The target is a bacterial CRM domain-containing protein.

Target sequence: MAYELSPKQRKFLSGMAHSLSPVVQVGAAGLTESVFAAVSEALRRHELIKVKLPKVDSAAERHALYDTLIEGSEALRVALLGRVAVIYKPRGKDLPDKPRIQLP

Starting nanobody, numbered sequentially like the target: EVQLVESGGGLVQPGRSLTLSCAASGFRIRFLAMGWYRQAPGKQRELVAAIDSERENYADSVKGRFTISRDNAKNSIYLQMNSLRPEDTALYYCAILTYLSSSFRRIERVQYWGQGTQVTVSS

A model of the two together, with the target as the first chain:
């Protein structure tokens, strides 16, 4: 079931995400349909991803982009680290070469 | 806090024009999709026109008569409504969309709604 992550779960996922590189970058065109398609595919593949957001003028705008990303991808919030959004969406099944992340 | 404020509605005769405006505050619209929806009494709210950085989409019923536009400097979107018909009578809402789909046939996921501005076209 989709729900908010506990603090322990977020800390666990943040630790896993530390070594990851962003797999999607959001350009000047913003959060477009093609960006969400790429994000959805990356989440299906990896469950936990980093998305590089465009440079904006304020923290409020950055959080608004993060909120839009979460809403459009239906992912769970993990962290927003500068311009890097960390999001998580559990799969319903294991992939042959990439099992689901086991949360504490 | 995100706010959307619509203006420009009113009572007009068929065949006339109106321009609706929607001023956004609390974020910059340049990275997001926005649109105009309308709701006539007893009907479902429907998407009229939408715009993002790459494209503009229009409902078939308004294509050729309505034009959506965006002014990033004023952080506003507009709807130019020409050749108004009684069937265009509705409460018009500005909205922030999660994204603009290439398929116009479904209501996109709306994040924020304005309070609406009434357009009445009476013969």
């Amino acid at each position: 079931m989709a729900y908010e992550l506990s603090p322990k779960q977020r800390k666990f996922l943040s630790g896993m995400a530390h070594s990851l590189s962003p797999v999607v970058q959001v350009g000047a065109a913003g959060l477009t349909e093609s960006v969400f398609a790429a994000v959805s595919e990356a989440l299906r593949r990896h469950e936990l991803i980093k998305v590089k957001l465009p440079k904006v003028d304020s923290a409020a705008e950055r959080h608004a982009l993060y909120d839009t990303l979460i809403e459009g991808s239906e992912a769970l919030r993990v962290a927003l680290l500068g311009r890097v959004a960390v999001i998580y969406k559990p799969r319903g099944k294991d992939l042959p070469d990439k099992p689901r992340i086991q949360l504490p | 806090e995100v706010q959307l404020v619509e203006s420009g509605g009113g009572l007009v005769q068929p065949g006339r024009s109106l321009t609706l405006s929607c001023a956004a505050s609390g974020f910059r619209i340049r990275f997001l999709a926005m649109g105009w929806y309308r709701q006539a009494p007893g009907k479902q709210r429907e998407l009229v026109a939408a715009i993002d950085s790459e494209r503009e989409n229009y409902a078939d019923s308004v294509k050729g008569r309505f034009t959506i536009s965006r002014d990033n400097a004023k952080n506003s979107i507009y709807l130019q409504m020409n050749s108004l018909r009684p069937e265009d009578t509705a409460l018009y809402y500005c909205a922030i969309l999660t994204y603009l789909s290439s398929s116009f046939r479904r209501i996109e996921r709306v994040q924020y709604w304005g309070q609406g501005t009434q357009v009445t076209v009476s013969s």

Every structure and every verdict on binding here comes from computation, not measurement.

## Design 1: L32F/L100F

With L32F/L100F, predicted binding is weaker than for the starting nanobody, which remains the running best. Binder L32 rests against target T68, whereas F32 meets target E61, A64 and L65. F100 finds no lasting partner. The nanobody shifts, and its F31 loses a backbone hydrogen bond with target L31. That may explain the decline, but neither replacement can be singled out.

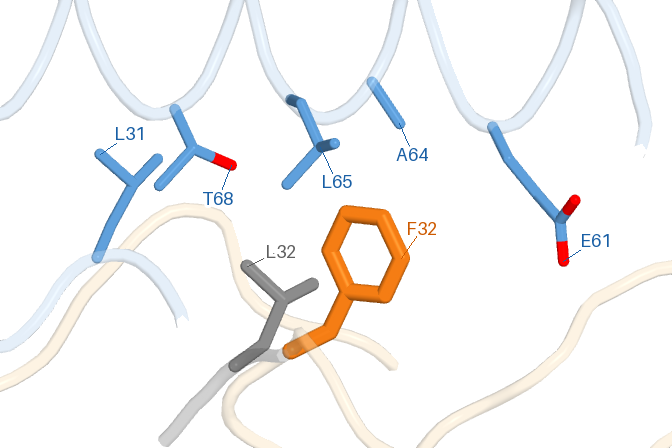
L32F, with the old side chain in gray, the new one in orange, and target L31, E61, A64, L65 and T68 in blue. The close-ups each come from a single predicted structure, whose polar contacts are dashed; the discussion ignores those that don't recur across predictions.

## Design 2: Y99F/S101P

Y99F/S101P gives far lower predicted affinity. In the running best, binder Y99 lies against target E33 and F36, and binder S101 hydrogen-bonds to that same glutamate. The variant cannot be placed reliably on the target. Both hydroxyls are gone and proline restricts the CDR3 backbone, so lost hydrogen bonding and altered loop shape are both plausible causes.

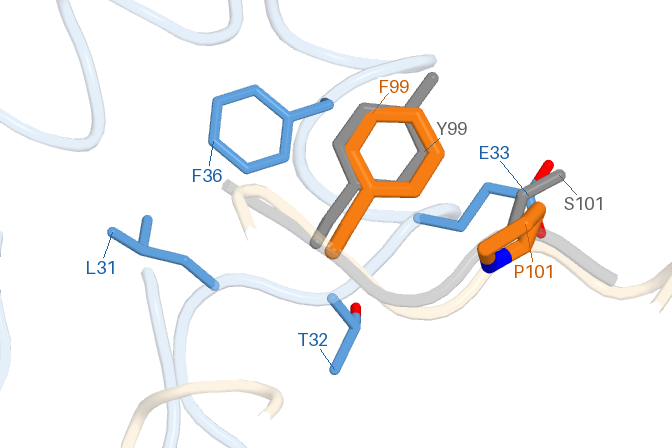
Y99F/S101P beside target L31, T32, E33 and F36.

## Design 3: F27Y/L100I

After F27Y/L100I, predicted affinity is essentially unchanged, and the pair is not kept. Binder F27 only grazes the target, while Y27 settles against target A64 and hydrogen-bonds to D67. Binder position 100 stays peripheral. Elsewhere, binder R30 gains salt bridges but R28 loses its backbone hydrogen bond to target E61, so gains and losses may cancel.

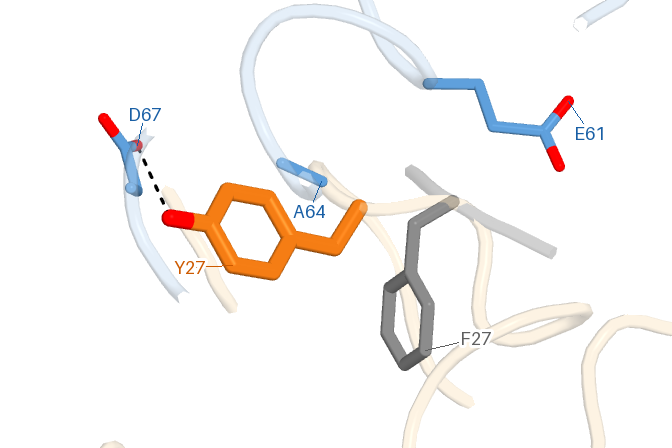
F27Y with target E61, A64 and D67.

## Design 4: L100R/S101A

Predicted binding is weaker with L100R/S101A. The new arginine turns a marginal position into a salt bridge with target E74, but alanine cannot make the serine's hydrogen bond to target E33. Neighboring binder S102 also lets go of E33. The loss around this glutamate seems to outweigh the added charge pair.

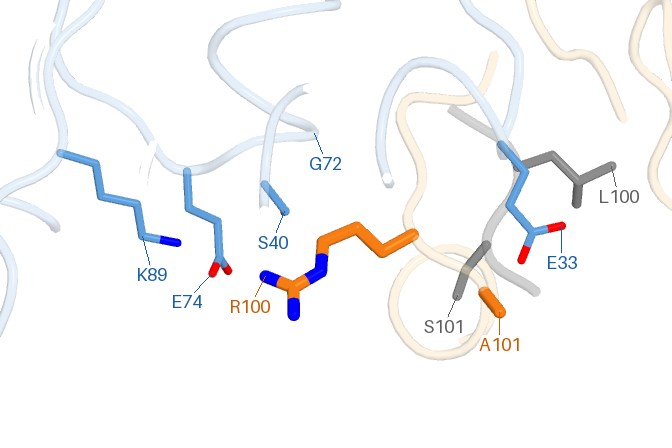
L100R/S101A near target E33, G72 and E74, with the old binder laid onto the new pose.

## Design 5: T98R

T98R alone makes predicted binding much weaker. Binder T98, in CDR3, sits against target F36 and G72, and with arginine there no dependable complex emerges. A long, charged side chain probably fits poorly where a compact one lies close to the target.

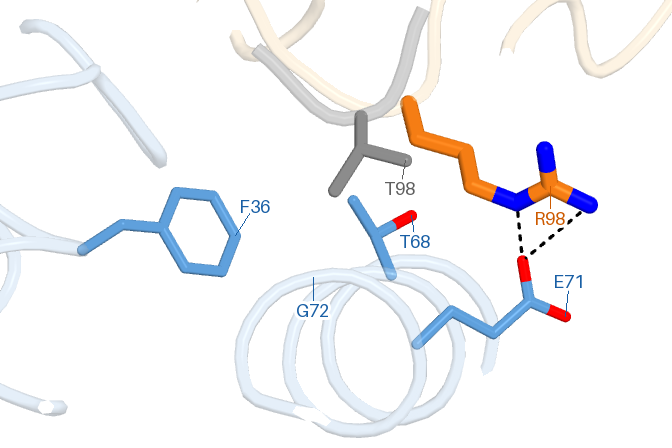
T98R among target F36, T68, E71 and G72.

## Design 6: F31N

With F31N, predicted affinity is far lower. Binder F31, in CDR1, nestles among target A28, G30, P54, V56 and L65, and the asparagine variant has no well-defined binding mode. A small polar amide presumably cannot fill this largely nonpolar pocket, which suggests that the ring is an anchor.

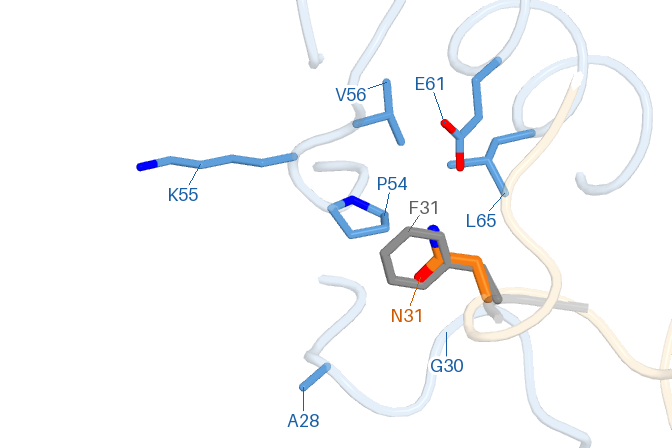
F31N with target residues including A28, G30, P54, V56 and L65.

## Design 7: R109K

R109K leaves predicted binding about where it was, and arginine stays. Lysine preserves the salt bridges to target E71 and E74, though not the hydrogen bond to the E71 backbone or the close contact with E74. Positive charge appears to matter more here than the group that carries it.

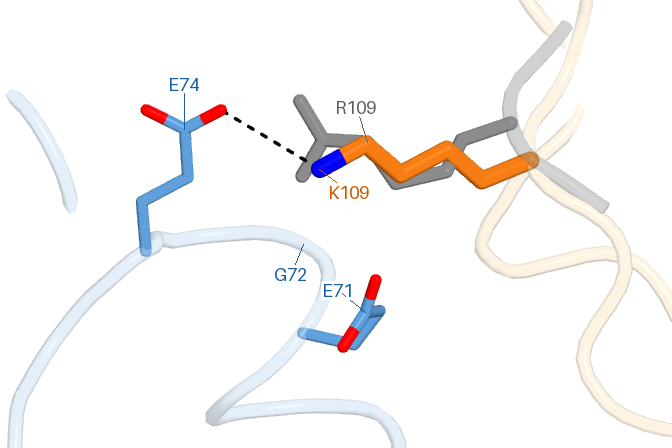
R109K facing target E71, G72 and E74.

## Design 8: S53D/Y99R

S53D/Y99R has much weaker predicted binding. In the running best, S53 of CDR2 touches target A29 and hydrogen-bonds to its backbone, while binder Y99 covers target E33 and F36. The variant's position is too uncertain to assign contacts. Aspartate could be a poor substitute for a neutral hydroxyl near an acidic surface, but this design does not separate the two replacements.

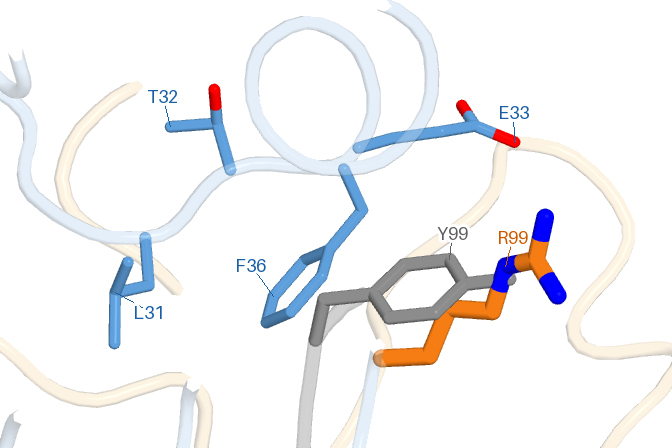
Y99R near target L31, T32, E33 and F36, with the variant laid onto the earlier design's pose.

## Design 9: T98N

Predicted affinity is far lower for T98N. As with arginine, no trustworthy arrangement replaces the threonine's contacts with target F36 and G72. Asparagine is neutral and fairly small, so length and charge cannot be the whole explanation. The site may prefer a compact side chain with some nonpolar surface.

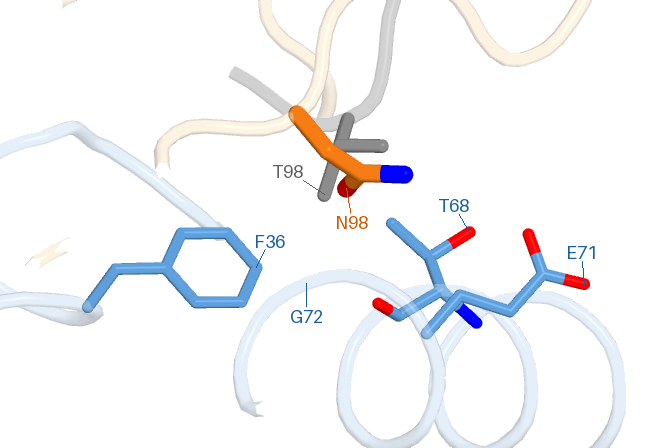
T98N beside target F36, T68, E71 and G72.

## Design 10: L32T/S53R

L32T/S53R also leaves predicted binding far weaker. It shortens the binder leucine that touches target T68 and puts a bulky side chain where serine meets target A29. No convincing complex results, and either lost nonpolar contact or crowding could be responsible. The starting nanobody is still the running best.

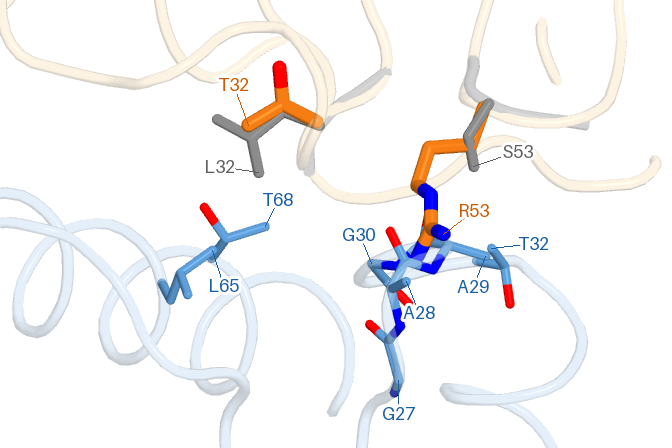
L32T/S53R near target A29, T32, L65 and T68, with the variant laid onto the earlier design's pose.

## Design 11: L32F/Y99R

With L32F/Y99R, predicted affinity is higher, and this design becomes the running best. Binder F32 keeps the leucine's contact with target T68 and extends along the helix to A64 and L65. Binder R99 still lies against target F36, but adds a salt bridge to E33 and reaches G72, hydrogen-bonding to its backbone. CDR2 gains contacts around target T32, while binder S102 releases target E33.

Both replacements appeared earlier in designs with weaker predicted binding. Their partners there, L100F and S53D, may have been the burden, or F32 and R99 may depend on each other.

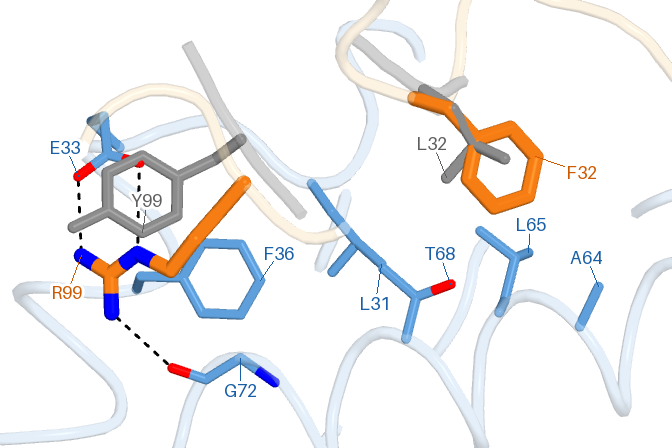
L32F/Y99R with target E33, F36, A64, L65, T68 and G72.

## Design 12: Q111I

Q111I lowers predicted affinity relative to the new running best. Binder Q111 hydrogen-bonds to target T68, whereas isoleucine has no polar group to offer and merely brushes target A64. The nanobody moves, costing its F31 the backbone bond with target L31 and its F32 the contact with target T68. The glutamine may help hold this design in register.

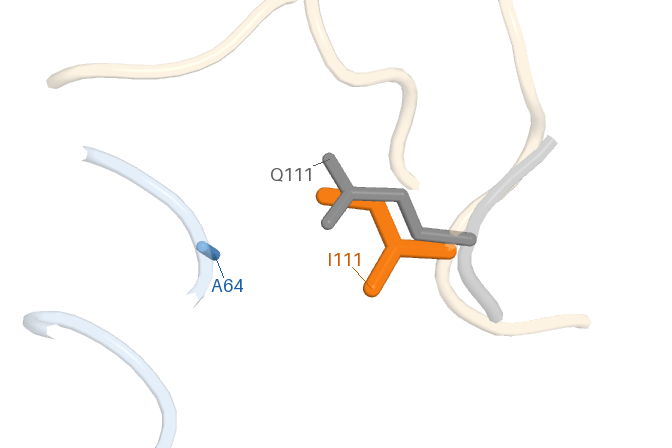
Q111I near target A64, with the old binder laid onto the new pose.

## Design 13: R99F

Predicted binding is weaker after R99F. The ring retains contact with target F36 and G72 but gives up the salt bridge to E33 and the hydrogen bond to the G72 backbone. Binder R55 and S102 take up target E33 again, apparently without making up the difference. This single replacement suggests that arginine's charged tip contributes something packing alone does not.

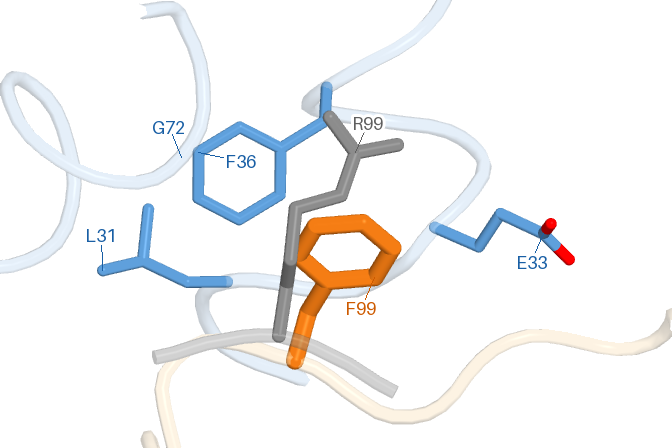
R99F among target L31, E33, F36 and G72.

## Design 14: R28N/T98P

For R28N/T98P, predicted affinity is much lower. Binder N28 preserves the backbone hydrogen bond to target E61. Binder T98, which in the running best hydrogen-bonds to target E71, gives way to a proline that touches T68 and E71 and bonds to T68 through its backbone.

The clearer damage lies at the binder's aromatic residues: F31 loses its contacts with target L31 and L65, and F32 parts from target T68. Removing a positive charge near acidic residues might contribute, but the local contacts do not explain so large a fall.

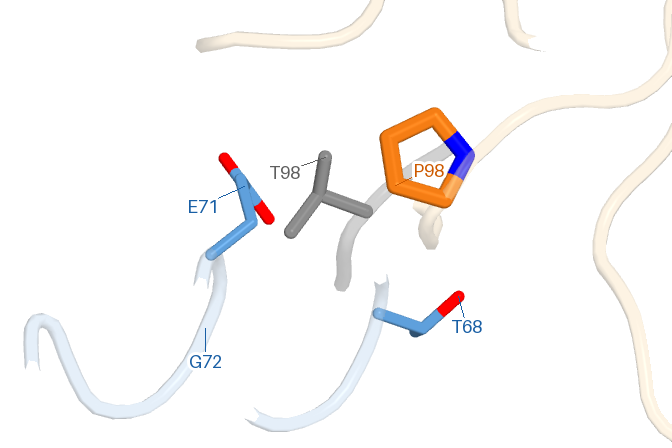
T98P beside target T68, E71 and G72.

## Design 15: F31Y/T98P

F31Y/T98P gives stronger predicted binding, and both replacements join the running best. Binder Y31 occupies much the same pocket as phenylalanine, trading target V56 for E61 and keeping the backbone bond with target L31. Its hydroxyl adds a hydrogen bond to the backbone of target K55. Binder P98 rests on target E71 without the threonine's hydrogen bond.

A ring that both fills the pocket and bonds to its edge is an attractive explanation, though tyrosine is not tested alone. Proline is evidently tolerated here, which points to R28N, or its combination with proline, as the difficulty in design 14.

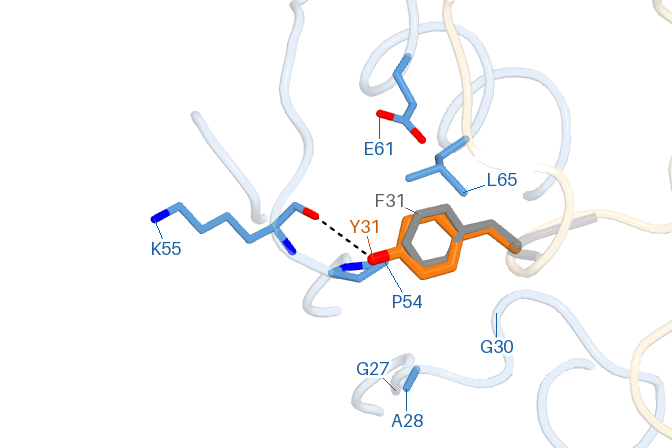
F31Y with target residues including A28, G30, P54, K55, E61 and L65.

## Design 16: G26L

Predicted affinity is higher with G26L, which is carried forward. Binder G26 only skims target S58 and E61, whereas L26 hydrogen-bonds to S58 through its backbone. Binder V2 now meets target A60 and binder R28 bonds to the backbone of target K55, although binder S53 leaves target A29. Since the leucine's new bond is a main-chain one, it may act by shaping CDR1, which glycine leaves more flexible.

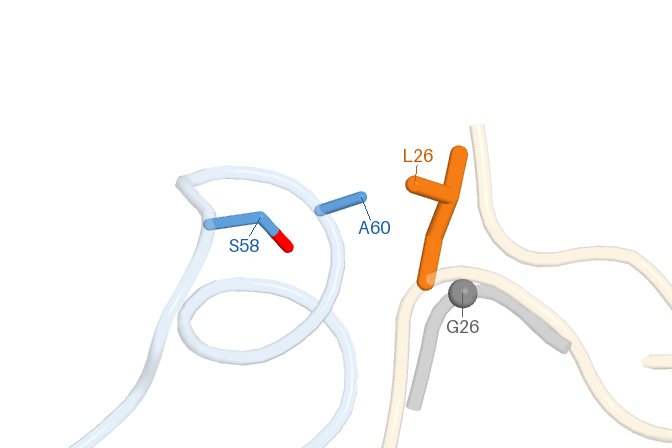
G26L next to target S58 and A60.

## Design 17: R109G/Y112N

R109G/Y112N makes predicted binding weaker, so the running best stands. Glycine removes the binder's salt bridges to target E71 and E74. Binder Y112 lies on target A64 and hydrogen-bonds to D67, while asparagine makes no consistent contact. Binder F104 also comes away from target G72 and E74. Each replacement removes interactions, and their shares of the loss are unresolved.

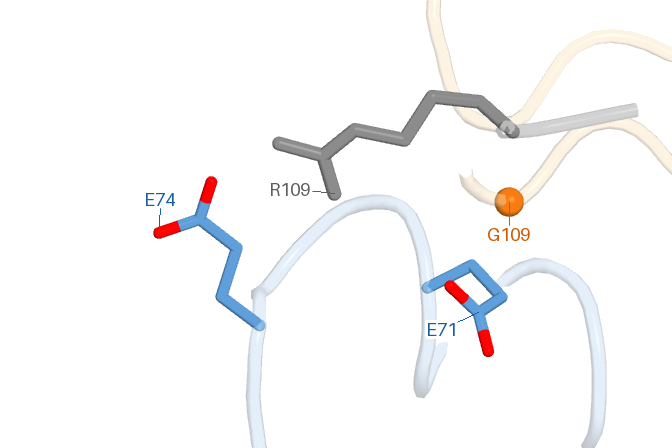
R109G opposite target E71 and E74.

## The resulting nanobody

The best design overall is design 16, which carries G26L/F31Y/L32F/T98P/Y99R and has far higher predicted affinity than the starting nanobody.

Final sequence: EVQLVESGGGLVQPGRSLTLSCAASLFRIRYFAMGWYRQAPGKQRELVAAIDSERENYADSVKGRFTISRDNAKNSIYLQMNSLRPEDTALYYCAILPRLSSSFRRIERVQYWGQGTQVTVSS

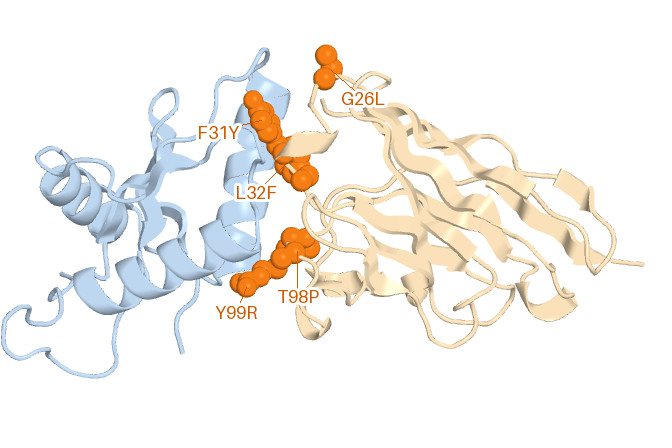
The whole final complex, with the target in pale blue, the binder in pale orange and the side chains that differ from the start as orange spheres.

## What the target asks of a binder

The predictions favor aromatic CDR1 residues on the target's nonpolar surface, with basic residues meeting the acidic groups around it. Binder position 31 needs a ring in the pocket formed by target A28, G30, P54 and L65, and tyrosine there can also bond to the target's K55 backbone. Phenylalanine at binder position 32, spanning target A64, L65 and T68, is favored together with arginine at 99, which lies on target F36 and pairs with E33. Binder position 109 accepts either arginine or lysine opposite target E71 and E74.

Around these, the predictions favor leucine over glycine at binder position 26, a compact and partly nonpolar residue at 98 (threonine, or proline alongside Y31), and glutamine over isoleucine at 111. Binder R28, S53, S101 and Y112 are prudent to keep, although each is replaced only as part of a pair. The changes to avoid are a small polar residue at 31, arginine or asparagine at 98, and those that strip partners from the target's glutamates without supplying new ones. An added peripheral contact does not by itself promise stronger predicted binding, especially if the aromatic anchor is disturbed.